# Fitting a helical minibinder to a Gemella GrpB protein

The target is a GrpB family protein from Gemella, or possibly one domain of it. Its site combines strands bearing aromatic and charged side chains with neighboring helices and loops. The binder has 64 residues and two helices. All structures and effects described here are computed, not measured.

Target sequence: MNKLLKEKDFKRKFPIKLVKHKSEWITSYEDEKINLLDILKQYKVTLYHIGSTAIPNIYSKDIIDIILEINKSNDFDSIIDILNVEWKLRWKEDNRAFLVKGYGEDGFQTKVYHLHIRKKGDIEEVKFRDVLIKNPKIAKQYERLKLDLELTYKYDREGYTAGKTKFIKDIIKRYSLHK

Starting binder: MEDDEYLSEAFKRYRRKKRRYERLEERLEREGGSMSPEEKEEILEEMKEILFFLLFFYEYRPPF

A model of the two together, with the target as the first chain:
Amino acid sequence: MNKLLKEKDFKRKFPIKLVKHKSEWITSYEDEKINLLDILKQYKVTLYHIGSTAIPNIYSKDIIDIILEINKSNDFDSIIDILNVEWKLRWKEDNRAFLVKGYGEDGFQTKVYHLHIRKKGDIEEVKFRDVLIKNPKIAKQYERLKLDLELTYKYDREGYTAGKTKFIKDIIKRYSLHK
Amino acid sequence: MEDDEYLSEAFKRYRRKKRRYERLEERLEREGGSMSPEEKEEILEEMKEILFFLLFFYEYRPPF
């Protein structure tokens, strides 16, 4: 439906909403991993379930975050082109790209995915995930931060995401020395 | 250094997209009643794509 788009009306279609942890998230990730490996069967890639949906017992946006790490940097453009048939490319830069599924005309569909294309080694979010899995008190601090950000930035995904940045960077930096 | 240069170029793209959106919005408001349905649809689709770009600007980019 081709309604005149106002930026504020558009942002209200996709609110920040944190939900209690869903056991189905791991199944949704695994199903999509199978699909991605089939689509990309001629390429060497590694997939990671990241973000809050990969961390037990904390509230999260109902959005599955996936890193797709490419083994050969020269495959970057061709991988993105193949993925952009089923997935919708939202931005592409020299070393990273971002694709989504589940953003419908009038809001979120039933299953929503974020796909983060990364060149080899660009996977620090996996360390962040692993630290929070191993440290439930830190995971609860992150949850508290996100719940506070939800209150402030309900319709401001940019503000919500920016607000998490310092916490995530501090944890990654702190635990770089611990291995 | 590379992160600072990356951030500068990324924000240039952000501002260009924002400015393009504003110009399309102004044109649609000024000329929308006289546009063909096809031309109006093309403008609205470009506007939608820009809004998604702006919405996801901060997703896992180096400045986070």
């Amino acid at each position: 439906m081709n309604k005149l788009l106002k930026e504020k009306d558009f942002k209200r279609k996709f609110p920040i909403k944190l939900v209690k942890h869903k056991s189905e998230w791991i199944t949704s990730y695994e199903d999509e991993k199978i699909n991605l490996l089939d689509i990309l069967k001629q390429y060497k890639v590694t997939l990671y379930h990241i973000g809050s949906t990969a961390i037990p017992n904390i509230y999260s946006k109902d959005i599955i975050d996936i890193i797709l790490e490419i083994n050969k940097s020269n495959d970057f453009d061709s991988i993105i082109d193949i993925l952009n048939v089923e997935w919708k490319l939202r931005w592409k830069e020299d070393n990273r790209a971002f694709l989504v599924k589940g953003y419908g005309e009038d809001g979120f569909q039933t299953k929503v995915y974020h796909l983060h294309i990364r060149k080899k080694g660009d996977i620090e979010e996996v360390k962040f995930r692993d630290v929070l899995i191993k440290n439930p008190k830190i995971a609860k601090q992150y949850e508290r931060l996100k719940l506070d950000l939800e209150l402030t930035y309900k319709y401001d995904r940019e503000g919500y995401t920016a607000g998490k940045t310092k916490f995530i960077k501090d944890i990654i930096k702190r635990y770089s020395l611990h291995k | 250094m590379e992160d600072d240069e990356y951030l500068s170029e990324a924000f240039k793209r952000y501002r260009r997209k924002k400015r393009r959106y504003e110009r399309l919005e102004e044109r649609l408001e000024r000329e929308g009643g006289s546009m063909s349905p096809e031309e109006k649809e093309e403008i609205l689709e470009e506007m939608k794509e820009i809004l998604f770009f702006l919405l996801f600007f901060y997703e896992y980019r180096p400045p986070f």

Each design modifies the parent sequence, meaning the best binder so far. Substitutions are always in the binder.

## The second helix against the strands

The first design changes Leu44 to Gln and Phe56 to Tyr. Leu44 grazes target Lys3 and Leu5, while Phe56 nestles among target Arg90, Phe98, Val100 and Tyr103. What this does to predicted binding is reduce it. No reliable pose emerges, so a poorly accommodated hydroxyl at 56 is only a guess.

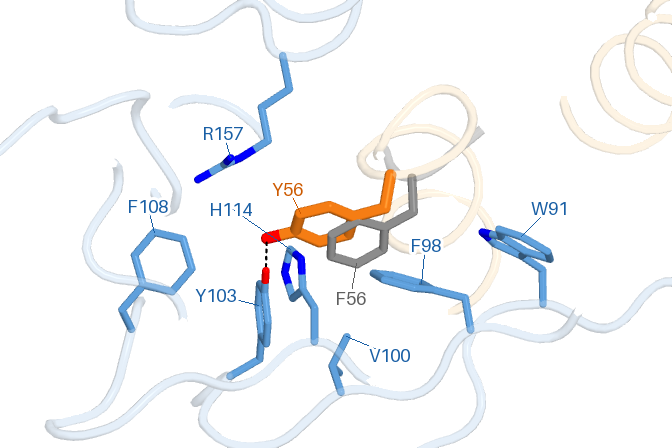
Phe56 to Tyr near target Phe98, Val100 and Tyr103, with the old side chain gray, the new one orange and target residues blue. These views use one predicted model apiece and draw its polar contacts as dashes; a bond that most other predictions lack is treated as absent in the text.

Next come Glu49 to Leu and Leu54 to Gln. Glu49 forms salt bridges with target Lys88 and Arg90; Leu54 brushes target Glu7 and Glu158. The modelled effect is unfavorable. The binder's placement becomes uncertain, plausibly because leucine cannot pair with those positive charges.

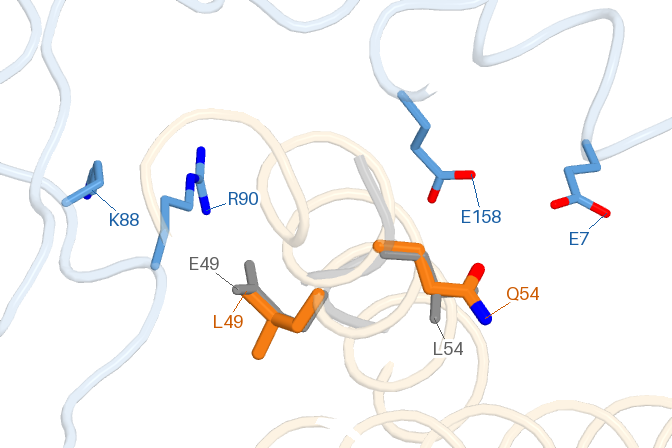
Glu49 to Leu and Leu54 to Gln, with target Glu7, Lys88, Arg90 and Glu158.

Glu59 to Asp accompanies Tyr60 to Phe. Glu59 touches target Phe98, near the like charge of target Asp65; Tyr60 contacts target Arg96, His116 and Glu125. The takeaway is that predicted binding holds steady, so the parent sequence stays. Asp59 pairs with target Arg157 and Phe60 settles against target Trp91 and Phe98, perhaps offsetting lost backbone hydrogen bonds.

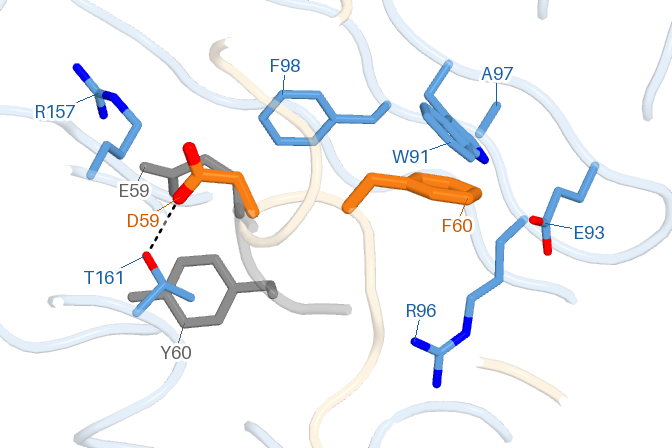
Tyr60 to Phe and Glu59 to Asp near target Trp91, Phe98 and Arg157, with the old binder overlaid on the new pose.

Leu51 to Phe and Phe56 to Trp enlarge two side chains, one against target Leu5, Glu7 and Phe10, the other in the pocket by target Phe98. Their computed effect is to weaken binding. The binder shifts: Phe51 meets target Phe10, Lys11 and Phe14, Trp56 misses target Val100, and the first helix loses salt bridges to target Glu7 and Glu93. Excess bulk is the likely cause.

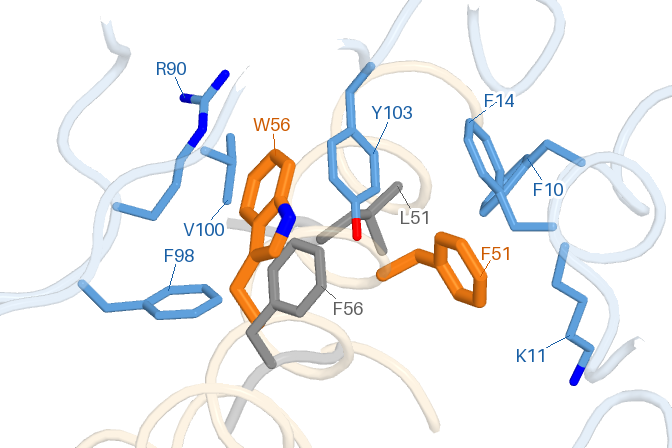
Phe56 to Trp and Leu51 to Phe among target Phe10, Phe14, Arg90 and Phe98.

Another design takes Leu55 to Phe and Arg61 to Glu. Leu55 rests on target Phe10 and Arg157; Arg61 touches target Trp91 and pairs with target Glu93. The prediction is unfavorable. Without a dependable pose, crowding at 55 and charge repulsion at 61 both remain possible.

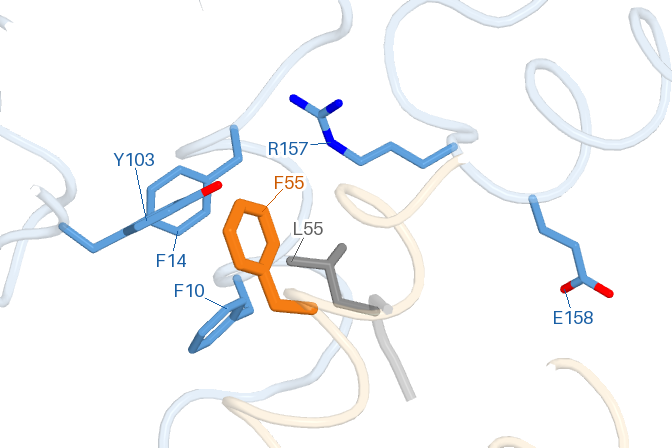
Leu55 to Phe beside target Phe10, Phe14 and Arg157.

## The helical rim and the binder's tail

Glu41 to Thr changes a residue with no stable target contact, while Tyr58 to Arg replaces a ring lying on target Glu158 and Thr161. In short, expected binding hardly moves. Arg58 forms a salt bridge with target Glu158 but leaves Thr161, possibly an even trade.

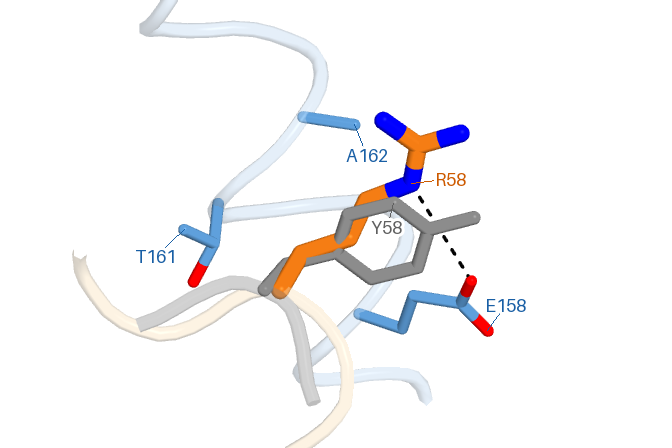
Tyr58 to Arg near target Glu158, Thr161 and Ala162.

Tyr58 to Phe alters the same ring, and Arg61 to Ile removes a partner of target Glu93. What this does to predicted binding is essentially nothing. In a shifted pose, Phe58 adds target Arg157, Ile61 sits free, and binder Arg13 and Phe57 reach target Trp91, which may compensate.

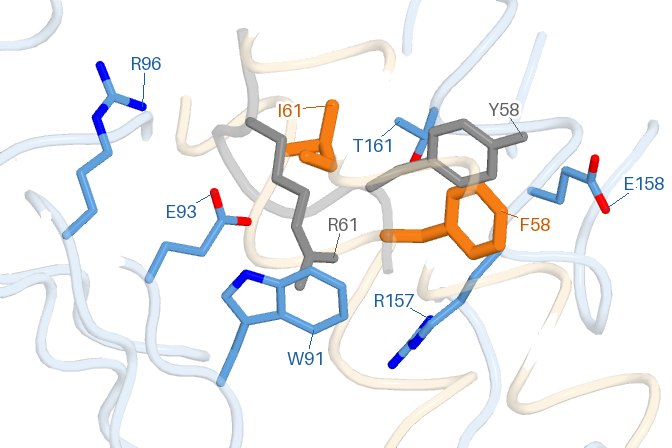
Tyr58 to Phe and Arg61 to Ile, with target Trp91, Glu93, Glu158 and Thr161.

Glu41 to Ala, at that noncontacting position, comes with Phe64 to Tyr, where the old ring touches target Glu125. The modelled effect is neutral, leaving the starting binder as the parent sequence. Tyr64 moves to target Glu124 and Lys169; elsewhere, new packing on target Trp91 may balance lost hydrogen bonds.

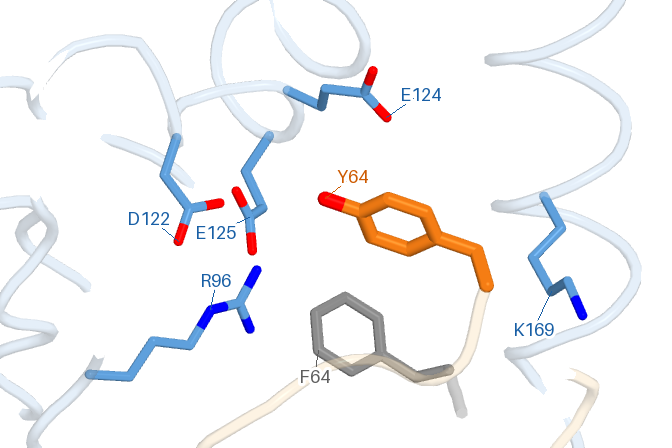
Phe64 to Tyr near target Glu124, Glu125 and Lys169, with the old binder overlaid on the new pose.

## Around target Trp91 and Phe98

Phe56 to Val and Tyr60 to Thr shrink the pocket residue and the ring against target His116 and Glu125. The upshot is that predicted binding improves, and this becomes the parent sequence. Val56 retains target Arg90, Phe98 and Tyr103, while Thr60 hydrogen-bonds to target Trp91 and touches Phe98. Smaller side chains may let the helix seat better, though neither substitution is tested alone.

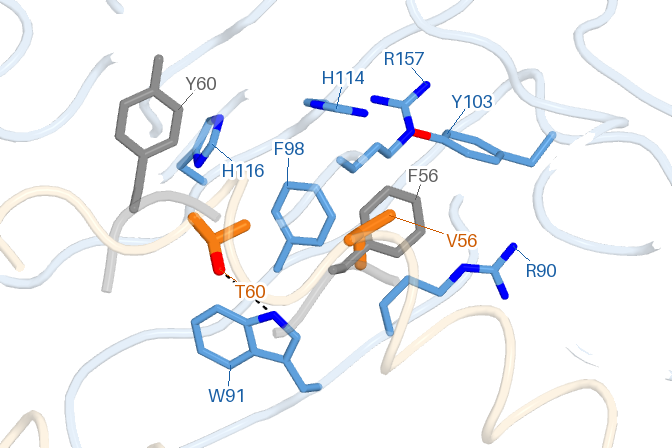
Phe56 to Val and Tyr60 to Thr among target Arg90, Trp91, Phe98 and Tyr103.

Now come Phe53 to Gln and Tyr58 to Phe. Phe53 leans on target Trp91, and Tyr58 here hydrogen-bonds to target Glu158. Together they strengthen predicted binding, and both are carried forward. Gln53 hydrogen-bonds to the backbone of target Arg90 and makes a backbone hydrogen bond with Trp91; Phe58 preserves the rim packing. Binder Lys17 and Phe57 also gather on target Trp91. Polar pairing along the strand probably contributes.

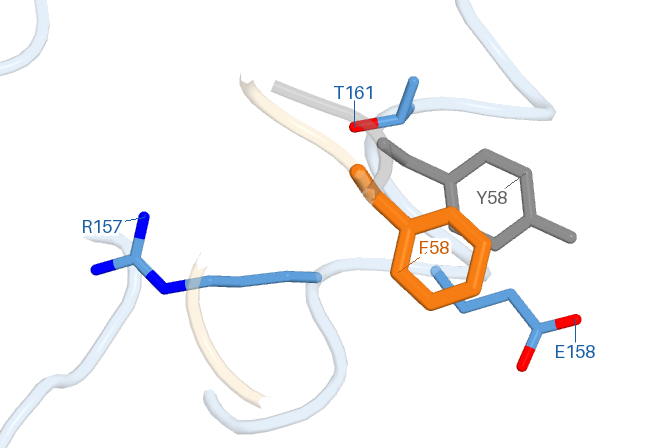
Tyr58 to Phe beside target Arg157, Glu158 and Thr161.

## Charged neighbors and the periphery

Glu59 to Lys is paired with Pro62 to Thr. Glu59 now forms salt bridges with target Lys61 and Arg157, and Pro62 touches target Glu125. The prediction is strongly unfavorable. No trustworthy pose results, but lysine would probably repel those basic residues, and losing proline may loosen the tail.

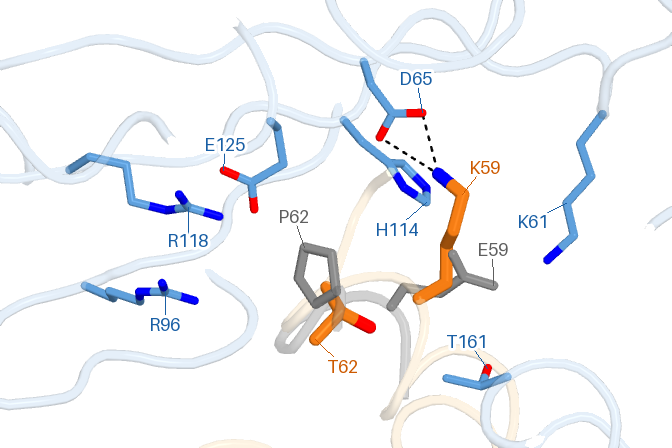
Glu59 to Lys and Pro62 to Thr near target Lys61, Asp65, His114 and Glu125.

Tyr14 to Ser and Met47 to Tyr replace residues that only skim target Trp91 and Met1, respectively. The takeaway is that computed binding deteriorates sharply. The pose is uncertain, and such light contacts do not explain so large a loss.

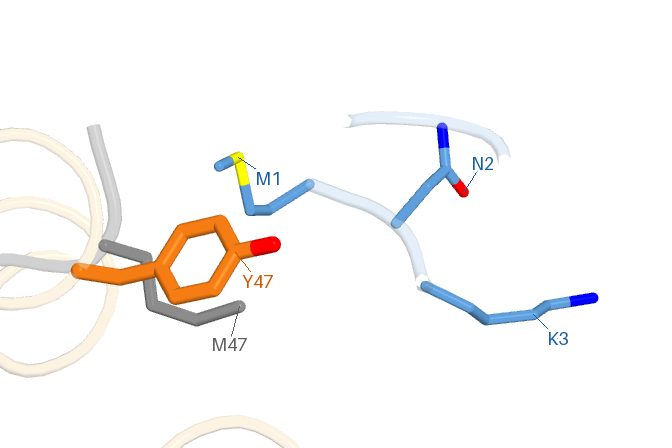
Met47 to Tyr near target Met1, Asn2 and Lys3, with the variant overlaid on the earlier pose.

Phe57 to Thr removes a ring from target Trp91, and Arg61 to Asn removes a salt bridge to target Glu93. What they do to expected binding is reduce it. Thr57 has no stable partner, Asn61 just reaches target Arg96, and binder Lys17 and Gln53 lose strand contacts. These suggest a looser fit around target Trp91, despite new salt bridges elsewhere.

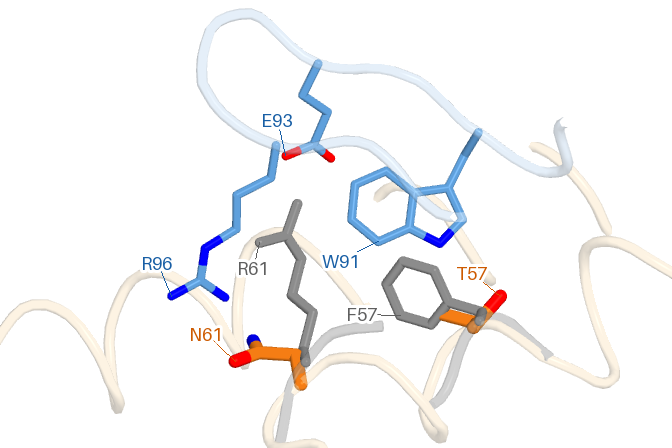
Arg61 to Asn and Phe57 to Thr, with target Trp91, Glu93 and Arg96.

## Along the strands and out to the tail

Lys17 to Trp and Glu25 to Trp alter the first helix, where Lys17 lies against target Trp91 and Glu25 currently lacks a steady partner. The modelled effect is highly unfavorable. Trp25 finds target Lys6, but Trp17 makes no lasting contact and binder Gln53 lets go of target Trp91. Disturbing that cluster probably outweighs the peripheral gain.

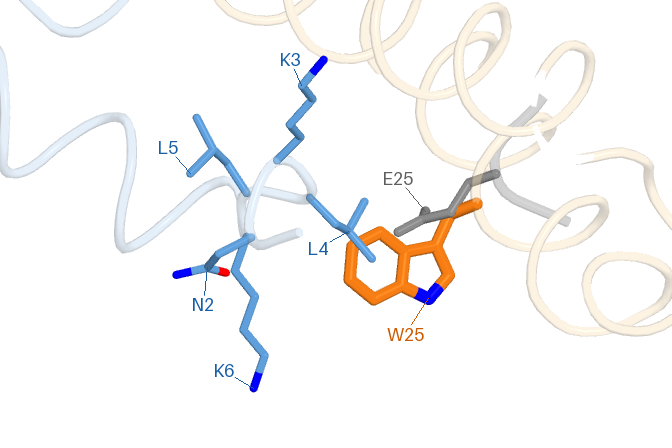
Glu25 to Trp beside target Leu4, Leu5 and Lys6.

Gln53 to Phe and Val56 to Phe restore two starting residues, replacing the amide at target Arg90 and the small pocket side chain. The upshot is a steep fall in predicted binding. Phe53 touches target Trp91 without the hydrogen bonds; Phe56 regains target Val100, but binder Leu55 loses target Lys11 and Tyr103. Lost polar pairing and added bulk may both matter.

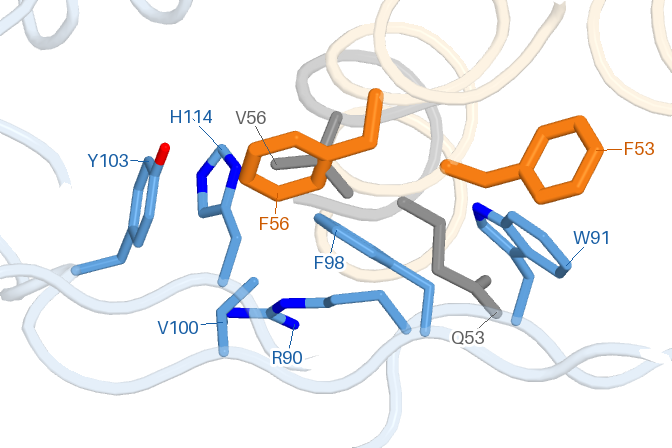
Val56 to Phe and Gln53 to Phe among target Arg90, Trp91, Val100 and Tyr103.

Thr60 to Tyr accompanies Phe64 to Tyr. Thr60 rests on target Trp91 and Phe98, and Phe64 on target Glu124. The computed effect is to improve binding, and both are kept. Tyr60 spreads across target Trp91, Glu93, Arg96, Ala97 and Phe98, hydrogen-bonding to Glu93 and the Arg96 backbone. Tyr64 meets target Thr165 and Lys169. The same two tyrosines gave no gain in the starting background, so their value likely depends on the intervening substitutions.

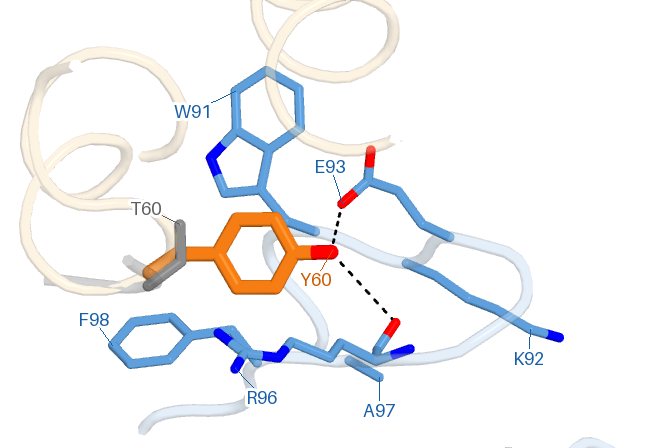
Thr60 to Tyr against target Trp91, Glu93, Arg96 and Phe98.

## The whole interface

That last design is the best overall, with a confidently modelled interface and far better predicted binding than the start. Its net substitutions are Phe53 to Gln, Phe56 to Val, Tyr58 to Phe and Phe64 to Tyr.

Final binder: MEDDEYLSEAFKRYRRKKRRYERLEERLEREGGSMSPEEKEEILEEMKEILFQLLVFFEYRPPY

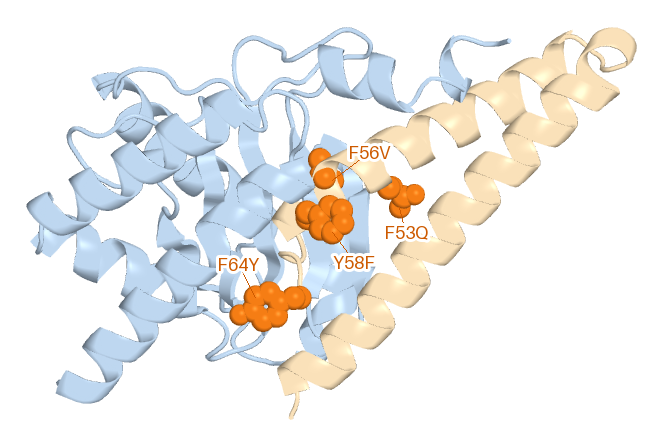
The final complex, with the target pale blue, the binder pale orange and side chains that differ from the start as orange spheres.

The predictions favor a hydrophobic helical face of moderate bulk: binder Leu51, Phe52, Leu55 and a compact Val56 against target Phe10, Phe14, Phe98 and Tyr103. They favor surrounding target Trp91 with binder Lys17, Phe57 and the hydrogen-bonding Gln53 and Tyr60. Acidic side chains at binder positions 49 and 59 complement target Lys88 and Arg90, and target Lys61 and Arg157, respectively. Binder positions 41 and 58 appear tolerant, and tyrosine suits the end of the tail.

Because substitutions come in pairs, individual warnings are inferences. With that caveat, the predictions argue against large rings at binder positions 17, 51, 55 and 56, removing the acid at 49 or the ring at 57, reversing the charge at 59 or 61, and assuming that lightly contacting residues such as binder Tyr14 and Met47 are free to change.